# Reading the interface of a minibinder against Swit_0572

The target was Swit_0572, a UPF0102 protein from Rhizorhabdus wittichii. Its binding site combined a strand offering backbone hydrogen bonds with a neighbouring, largely nonpolar helical surface bordered by charged residues.

Target sequence: MNRRAAAERQGRTGERIAAWWLRLHGWRIVGSRVKTRRGEVDLIARRGRTLAFVEVKTRGDAAGLATAIDEYRLRRVAAAAEALLPRYGVGVENVRIDVMLVRPWRRPVHLTNVWHGQ

Starting minibinder, 77 residues: MKEKVRKLVEKEIKKVKEKYGISEEEFEKYKRVYVEIGEALIEGRTVSSEDGSVFQRATHRFGLKDFLKRIARLVDQ

Predicted complex (target, then binder):
Amino acid sequence: MNRRAAAERQGRTGERIAAWWLRLHGWRIVGSRVKTRRGEVDLIARRGRTLAFVEVKTRGDAAGLATAIDEYRLRRVAAAAEALLPRYGVGVENVRIDVMLVRPWRRPVHLTNVWHGQ
Amino acid sequence: MKEKVRKLVEKEIKKVKEKYGISEEEFEKYKRVYVEIGEALIEGRTVSSEDGSVFQRATHRFGLKDFLKRIARLVDQ
């Protein structure tokens, strides 16, 4: 297995773990790897009237979290989320951008509401 | 480990308060959020922020993203 294929498999596994974690906490996954002209959103989840666009970072260490909250990355996620609101936002009162860090041998870390706009 | 994280956060957010003159209310908000981030990195859990604009401002205006890297290194050691 080449390194690029292995890295892609690790990312898919991390996203599946993140989705599982969200479902355990009452979220419904309504979208996965949803592409727009502005970028791709890893997971879209809904719980009640809250819609979360979730960036998932799969890393071996805690430093991956700092990478996940990078301003340019979150700005692209926010732009993609805005483009998707007509499709996913019906009946939603709260929309937010969240980040999740998935690491081996550790429970996921879920930072909610990490982007307010601009 | 959690106590080490708490002490590190308090020390660094206190520097931010002194340098930028932030209110006691904002100091407590930043401290609480970053302590919870550090503890979540240790044990895994959700960290909630009801005011995302505060987190976004703190991270980008006051340089706390770099401080987050220091917390991460402590947790990973």
């Amino acid at each position: 297995m080449n390194r690029r294929a292995a890295a892609e498999r690790q990312g898919r596994t991390g996203e599946r773990i993140a989705a599982w974690w969200l479902r355990l906490h009452g979220w419904r996954i309504v979208g996965s790897r949803v592409k727009t002209r502005r970028g791709e959103v890893d997971l879209i989840a809904r719980r009640g009237r809250t819609l979360a666009f979730v960036e998932v970072k799969t890393r071996g260490d805690a430093a991956g979290l700092a990478t996940a909250i990078d301003e340019y990355r979150l700005r692209r996620v926010a732009a993609a989320a805005e483009a998707l609101l007509p499709r996913y936002g019906v009946g939603v009162e709260n929309v937010r951008i969240d980040v999740m860090l998935v690491r081996p041998w550790r429970r996921p870390v879920h930072l909610t509401n990490v982007w307010h706009g601009q | 480990m959690k106590e080490k994280v708490r002490k590190l956060v308090e020390k660094e957010i206190k520097k931010v308060k002194e340098k930028y003159g932030i209110s006691e209310e904002e100091f407590e908000k930043y401290k609480r959020v970053y302590v919870e981030i550090g503890e979540a990195l240790i044990e895994g859990r959700t960290v909630s922020s009801e005011d995302g604009s505060v987190f976004q401002r703190a991270t980008h205006r006051f340089g706390l993203k770099d401080f987050l890297k220091r917390i991460a290194r402590l947790v990973d050691q």

All structures and outcomes here were computed, and none has been tested by experiment.

In the starting model, binder loop residues R45 to V47 lay along target P108 to T112, pairing backbone to backbone. Binder L41, F55, L68 and A72 covered the target helix from A62 to I69, while binder Q56 and H60 reached target W115 and E71, respectively. Each variant was made from the running best and compared with it.

## 1. Q56R

Binding was evaluated for Q56R, in the binder's third helix, and the replacement was predicted neither to help nor to hurt. Glutamine had rested against target W115 and hydrogen-bonded to the backbone of H116 and G117. Arginine kept the W115 contact, reached target L74 and bonded to the V114 backbone instead. With small gains and losses elsewhere, this looked like an even trade, and the starting design remained the running best.

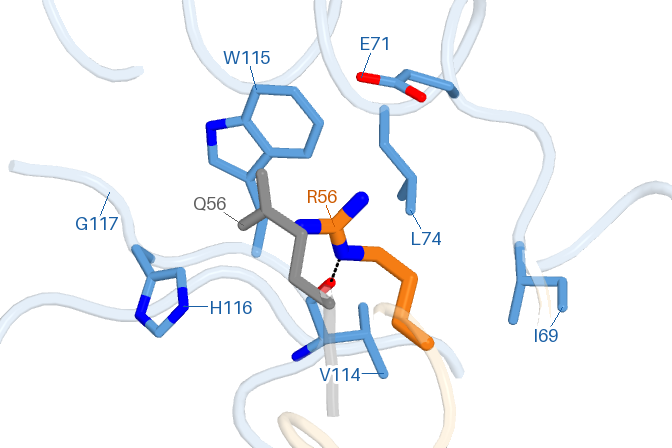
Binder Q56R near target L74, V114, W115, H116 and G117, with the old side chain gray, the new one orange and target residues blue. Dashes in these pictures mark polar contacts in a single prediction; the description keeps to bonds found in a majority of the models.

## 2. H60R

H60R, a turn further along the same helix, was a predicted improvement on the running best. Histidine had simply lain against target E71, whereas arginine kept that packing and added a salt bridge. A long, reliably positive side chain suits a glutamate partner, which probably explained the gain, although new hydrogen bonds also appeared from binder S48, S49 and S53. H60R was carried forward.

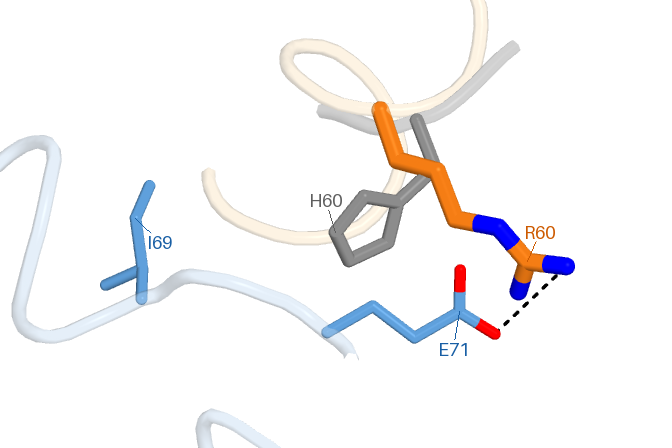
Binder H60R beside target I69 and E71.

## 3. A40Y and G52E

A40Y in the second helix and G52E in the third yielded a binder expected to grip the target far less firmly. It could not be placed with confidence, so only the old contacts offered clues. Binder A40 had just grazed target R103 and V109, and binder G52 had sat lightly against target T112 to V114. Either position may have lacked room for a large side chain. Neither replacement was kept.

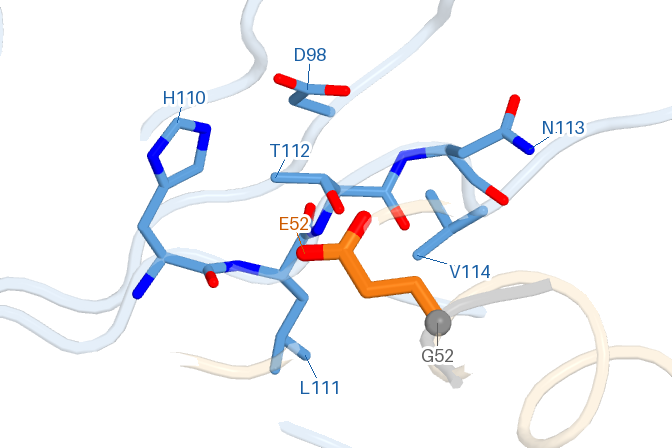
Binder G52E, superimposed on the earlier design's pose, with target D98 and H110 to V114.

## 4. G52S and Q56F

Tested together in the third helix, G52S and Q56F greatly helped predicted binding. Where glycine had made little contact, serine packed against target L111 and hydrogen-bonded to the T112 backbone. Binder Q56, which in the running best touched target L74 and V114, gave way to a ring lying against I69, L74 and W115.

Both made chemical sense, a small hydroxyl beside the target backbone and an aromatic ring on a hydrophobic patch, but their shares could not be separated. Both were carried forward, despite the loss of the hydrogen bonds that had arrived with H60R.

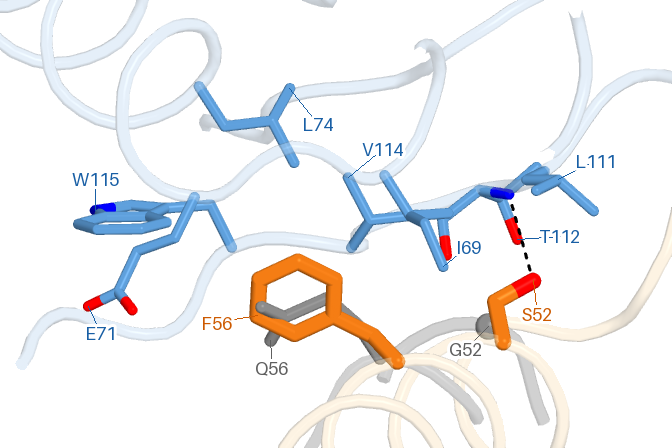
Binder G52S and Q56F with target I69, L74, L111, T112 and W115.

## 5. V54E and K65Y

V54E in the third helix, paired with K65Y in the fourth, gave a computed improvement on the running best. The contacts did not readily explain it. Binder position 54 had no steady target contact before or after, and Y65 only brushed target A66 and I69, where lysine had packed against A66. The effect may have been indirect, since binder L41 and L68 gained packing against target A62 and A66, respectively. Both replacements were carried forward.

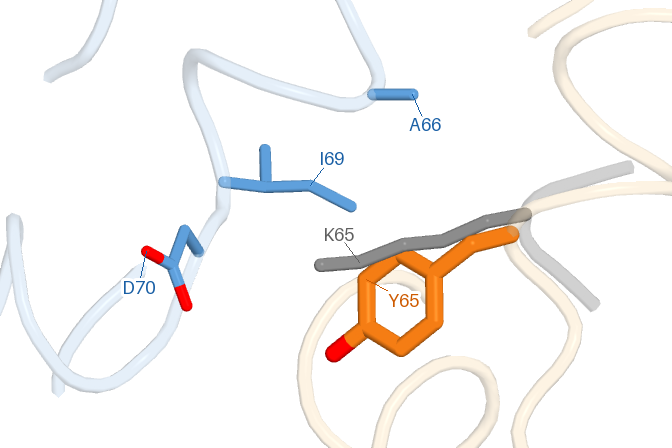
Binder K65Y near target A66, I69 and D70.

## 6. R45K and D76N

With R45K in the loop and D76N near the C-terminus, the binder was predicted to hold the target less firmly. Lysine preserved the backbone pairing with target P108 and H110. Binder D76, although close to the like charge of target D61, had formed salt bridges with R103 and R106 and bonded to the A62 backbone. Asparagine offered only hydrogen bonds to target R106 and the G60 backbone. Losing the charge probably cost more than relieving the repulsion gained, and the pair was dropped.

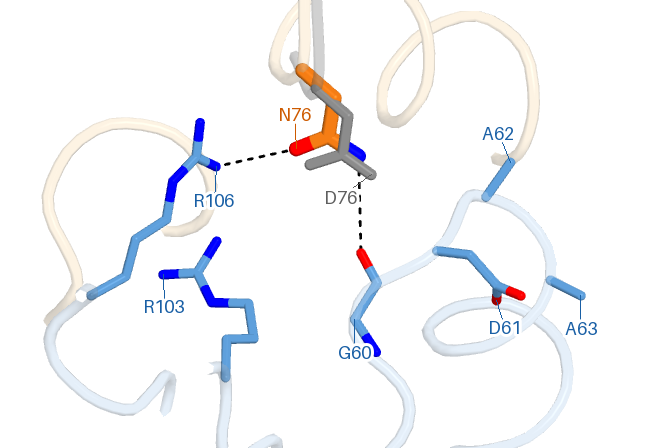
Binder D76N among target G60, D61, A62, R103 and R106.

## 7. R45T and F56L

The combination of R45T and F56L badly hurt predicted binding. The binder loop again kept its backbone bonds to target P108 and H110. The visible change was at binder position 56, where phenylalanine had spanned target I69, E71, L74, V114 and W115, and leucine reached only V114. This suggested that the patch needed a broad ring as well as hydrophobicity, though a cost from R45T could not be excluded. The running best stood.

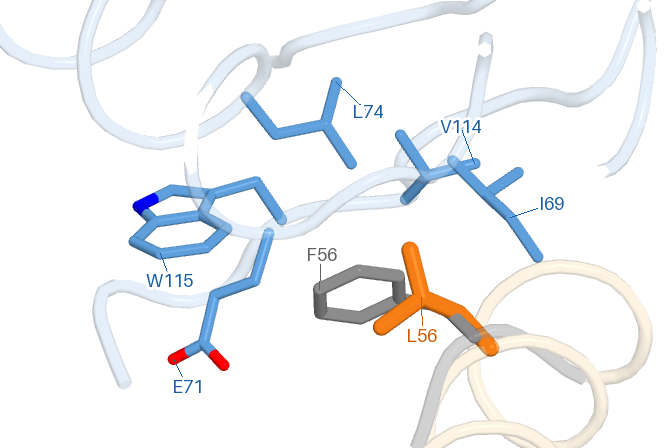
Binder F56L with target I69, E71, L74, V114 and W115.

## 8. V47K and R57M

V47K in the loop and R57M in the third helix marked a large predicted regression, with no reliable bound arrangement. Binder V47 had packed against target L111 while its backbone bonded to H110 and T112, whereas binder R57 had scarcely reached target H116. Putting a charge against the strand's leucine seemed the likelier problem, but it was not tested alone. Both replacements were discarded.

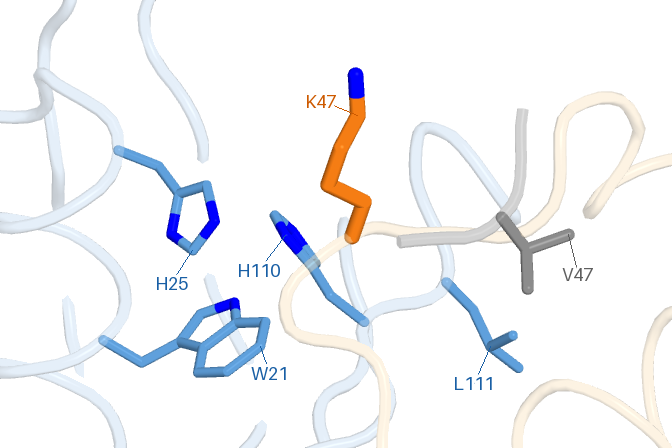
Binder V47K, overlaid on the earlier design's pose, with target W21, H25, H110 and L111.

## 9. F56Y and Y65K

F56Y and the reversion Y65K yielded a binder modelled to grip about as firmly as the running best. Tyrosine at binder position 56 retained target I69, L74 and W115 but lost E71 and V114. The restored lysine packed against target A66 and formed a salt bridge with D70, replacing the faint contacts of binder Y65. Either both replacements were tolerated or their effects cancelled. Neither was adopted.

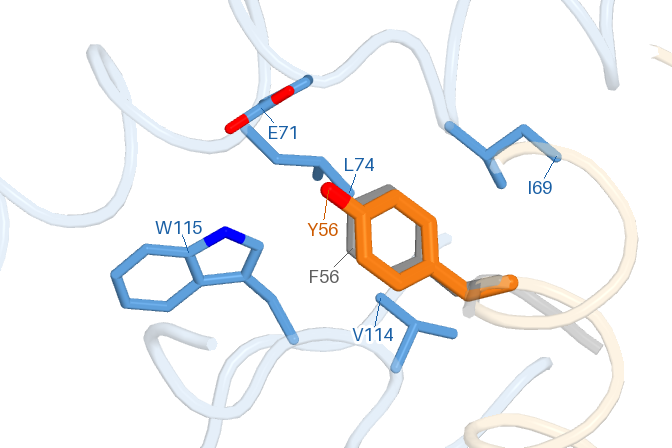
Binder F56Y beside target I69, E71, L74, V114 and W115.

## 10. F55L and A72F

Binding was evaluated for F55L in the third helix with A72F in the fourth, and the pair was predicted to hurt it. Binder F55 had bridged target L65, I69 and L111, joining helix to strand, while leucine only skimmed I69 and L111. Binder A72 had fitted against target A62 and A63, and phenylalanine there spread over G60, D61, A62, L65 and R103. That wider footprint may have failed to repay the loss at binder position 55, or may itself have disturbed the fit. Neither was kept.

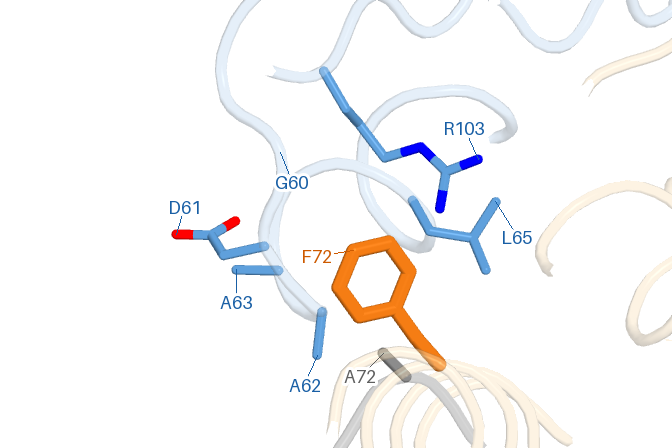
Binder A72F with target G60 to A63, L65 and R103.

## 11. S49N and F56Y

S49N with F56Y, both in the third helix, brought essentially no predicted change from the running best. Asparagine preserved serine's hydrogen bonds to target T112 and added packing against N113. Tyrosine covered target I69, L74, V114 and W115, giving up only E71. Together with variant 9, this suggested that either ring could serve at binder position 56. The running best retained S49 and F56.

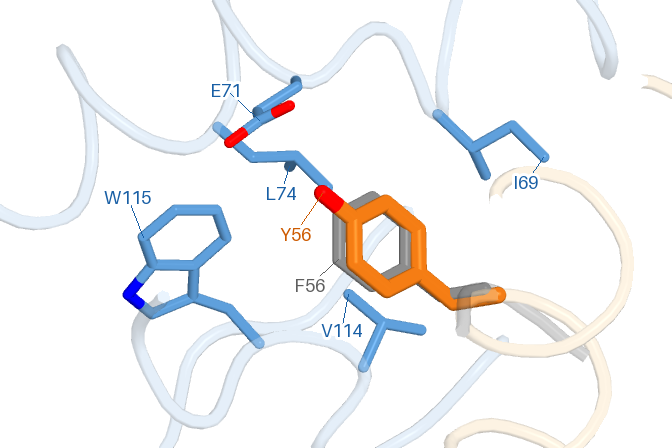
Binder F56Y shown with target I69, E71, L74, V114 and W115.

## 12. A40M

A40M alone, in the second helix, yielded a binder predicted to grip far less firmly, and no trustworthy pose emerged. Alanine had made only glancing contact with target V109, yet this variant showed that the position mattered. As A40Y had also hinted, a small residue was probably needed here, either to let the target strand approach or to preserve the binder's own packing. Alanine stayed.

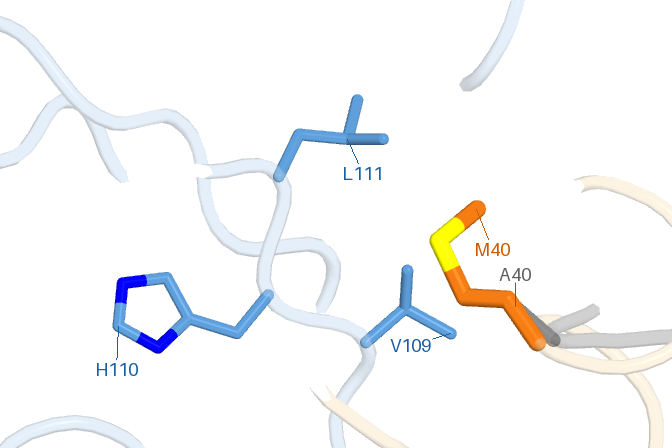
Binder A40M near target V109, H110 and L111.

## 13. F55W and F56Y

The adjacent replacements F55W and F56Y severely hurt modelled binding. Tryptophan touched the same target residues as phenylalanine had, L65, I69 and L111, but binder Y56 now reached only target I69 and W115. Binder S52 also lost its packing against target T112. Because F56Y had appeared in two neutral variants, suspicion fell on the tryptophan's bulk, or on crowding between the enlarged rings. The pair was rejected.

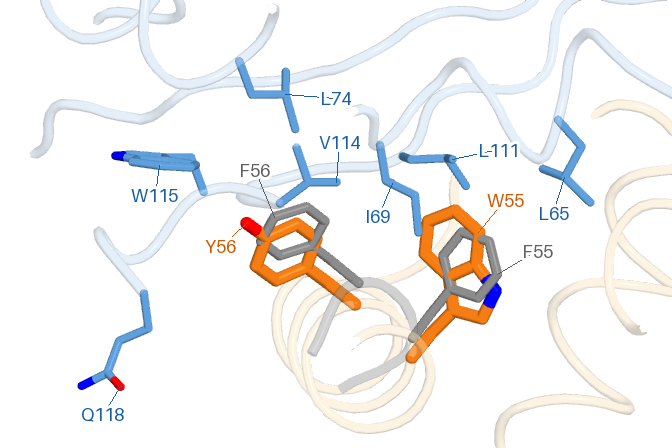
Binder F55W and F56Y with target L65, I69, L74, L111, V114 and W115.

## 14. E43D and S52A

E43D in the second helix, with S52A in the third, was a predicted step back from the running best. Aspartate kept the hydrogen bond from the binder backbone to target R107. Alanine still touched target L111 but lost serine's packing and hydrogen bond with T112. The missing hydroxyl was the simplest explanation, although E43D may have contributed. Neither went forward.

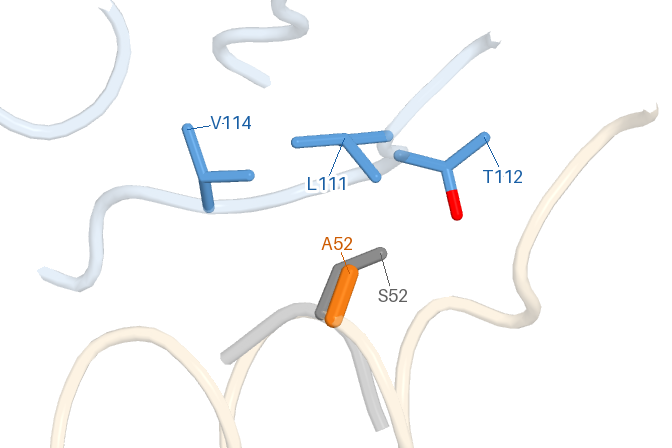
Binder S52A beside target L111, T112 and V114.

## 15. T46Y and Y65I

T46Y in the loop and Y65I in the fourth helix gave a much weaker predicted grip. Binder T46 had rested on target H110, and tyrosine lay against T112 instead. Isoleucine packed against target I69, which binder Y65 had only brushed. Elsewhere, binder L41 lost target A62 and binder F55 lost target L65, suggesting a shift in how the binder sat. The contacts did not reveal which replacement was responsible, and both were dropped.

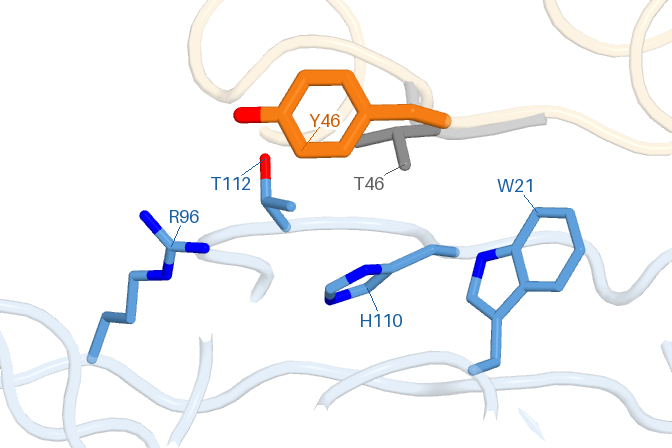
Binder T46Y among target W21, R96, H110 and T112.

## 16. L41F and E43S

Evaluated together in the second helix, L41F and E43S greatly hurt predicted binding. Leucine had packed against target A62 and L65. Phenylalanine kept L65 and the backbone hydrogen bond to target R103, but exchanged A62 for packing against L101 and R103. Binder S43 lost the backbone bond that glutamate had made to target R107, and binder F55 came away from target L65. The larger ring may have pushed its neighbours out of place, though its effect was not isolated. The running best was unchanged.

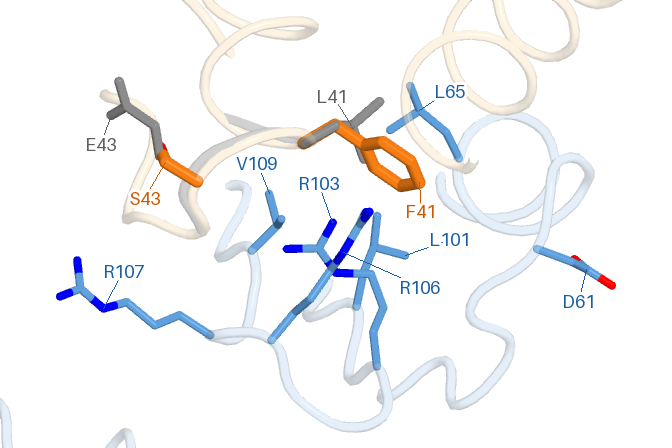
Binder L41F and E43S with target L65, L101, R103 and R107.

## 17. T46H and S52F

T46H with S52F was a steep predicted regression, and the complex could not be modelled confidently. Binder T46 had lain on target H110, while binder S52 had nestled against target L111 and T112. Phenylalanine would remove the serine's hydrogen bond and demand far more room. That reading agreed with the variant containing G52E, although each carried another replacement. Neither T46H nor S52F was kept.

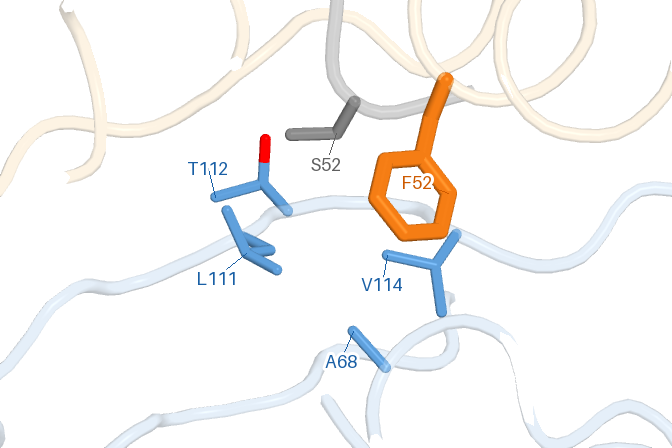
Binder S52F, placed on the earlier design's pose, with target A68, L111, T112 and V114.

## 18. I37V and F55W

I37V in the second helix and F55W in the third yielded a binder expected to hold less firmly. Binder I37 had lightly touched target L65 and L111, and valine made no steady contact. Tryptophan again reached target L65, I69 and L111, but binder L41, L68 and A72 lost target A62, A66 and A63, respectively. As in variant 13, the bigger ring may have loosened the surrounding fit. The pair was not adopted.

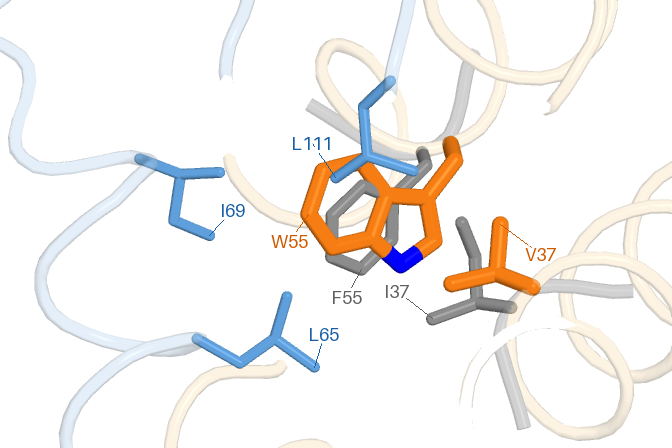
Binder I37V and F55W with target L65, I69 and L111.

## The best design

The overall best was variant 5, which carried G52S, V54E, Q56F, H60R and K65Y. Its predicted binding was far better than that of the starting design, and its interface was modelled with confidence.

Final sequence: MKEKVRKLVEKEIKKVKEKYGISEEEFEKYKRVYVEIGEALIEGRTVSSEDSSEFFRATRRFGLYDFLKRIARLVDQ

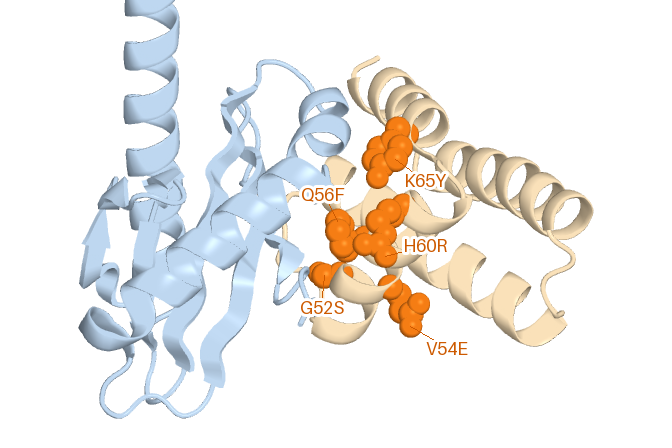
The whole final complex, with the target pale blue, the binder pale orange and the side chains that differ from the start as orange spheres.

## What this target wants from a binder

The predictions favored a binder loop, R45 to V47, paired through its backbone with target P108 to T112, with a nonpolar side chain at binder position 47 against target L111. Nearby, they favored alanine at binder position 40 and serine at 52, whose hydroxyl could reach the target T112 backbone.

On the hydrophobic surface, the best models used phenylalanine at binder position 55 across target L65, I69 and L111, and phenylalanine or tyrosine at 56 over target I69, L74 and W115. Binder L41, L68 and A72 completed the packing. At the edges, the predictions favored complementary charges, with binder R60 facing target E71 and binder D76 facing target R103 and R106. The roles of binder E54 and Y65 remained unclear.

The predictions argued against bulk at binder positions 40 and 52, a charge at 47, loss of the charge at 76, leucine at 55 or 56, tryptophan at 55, and aromatic rings at 41, 46 or 72. Of these, only position 40 was tested alone, so the other warnings were inferences from paired replacements.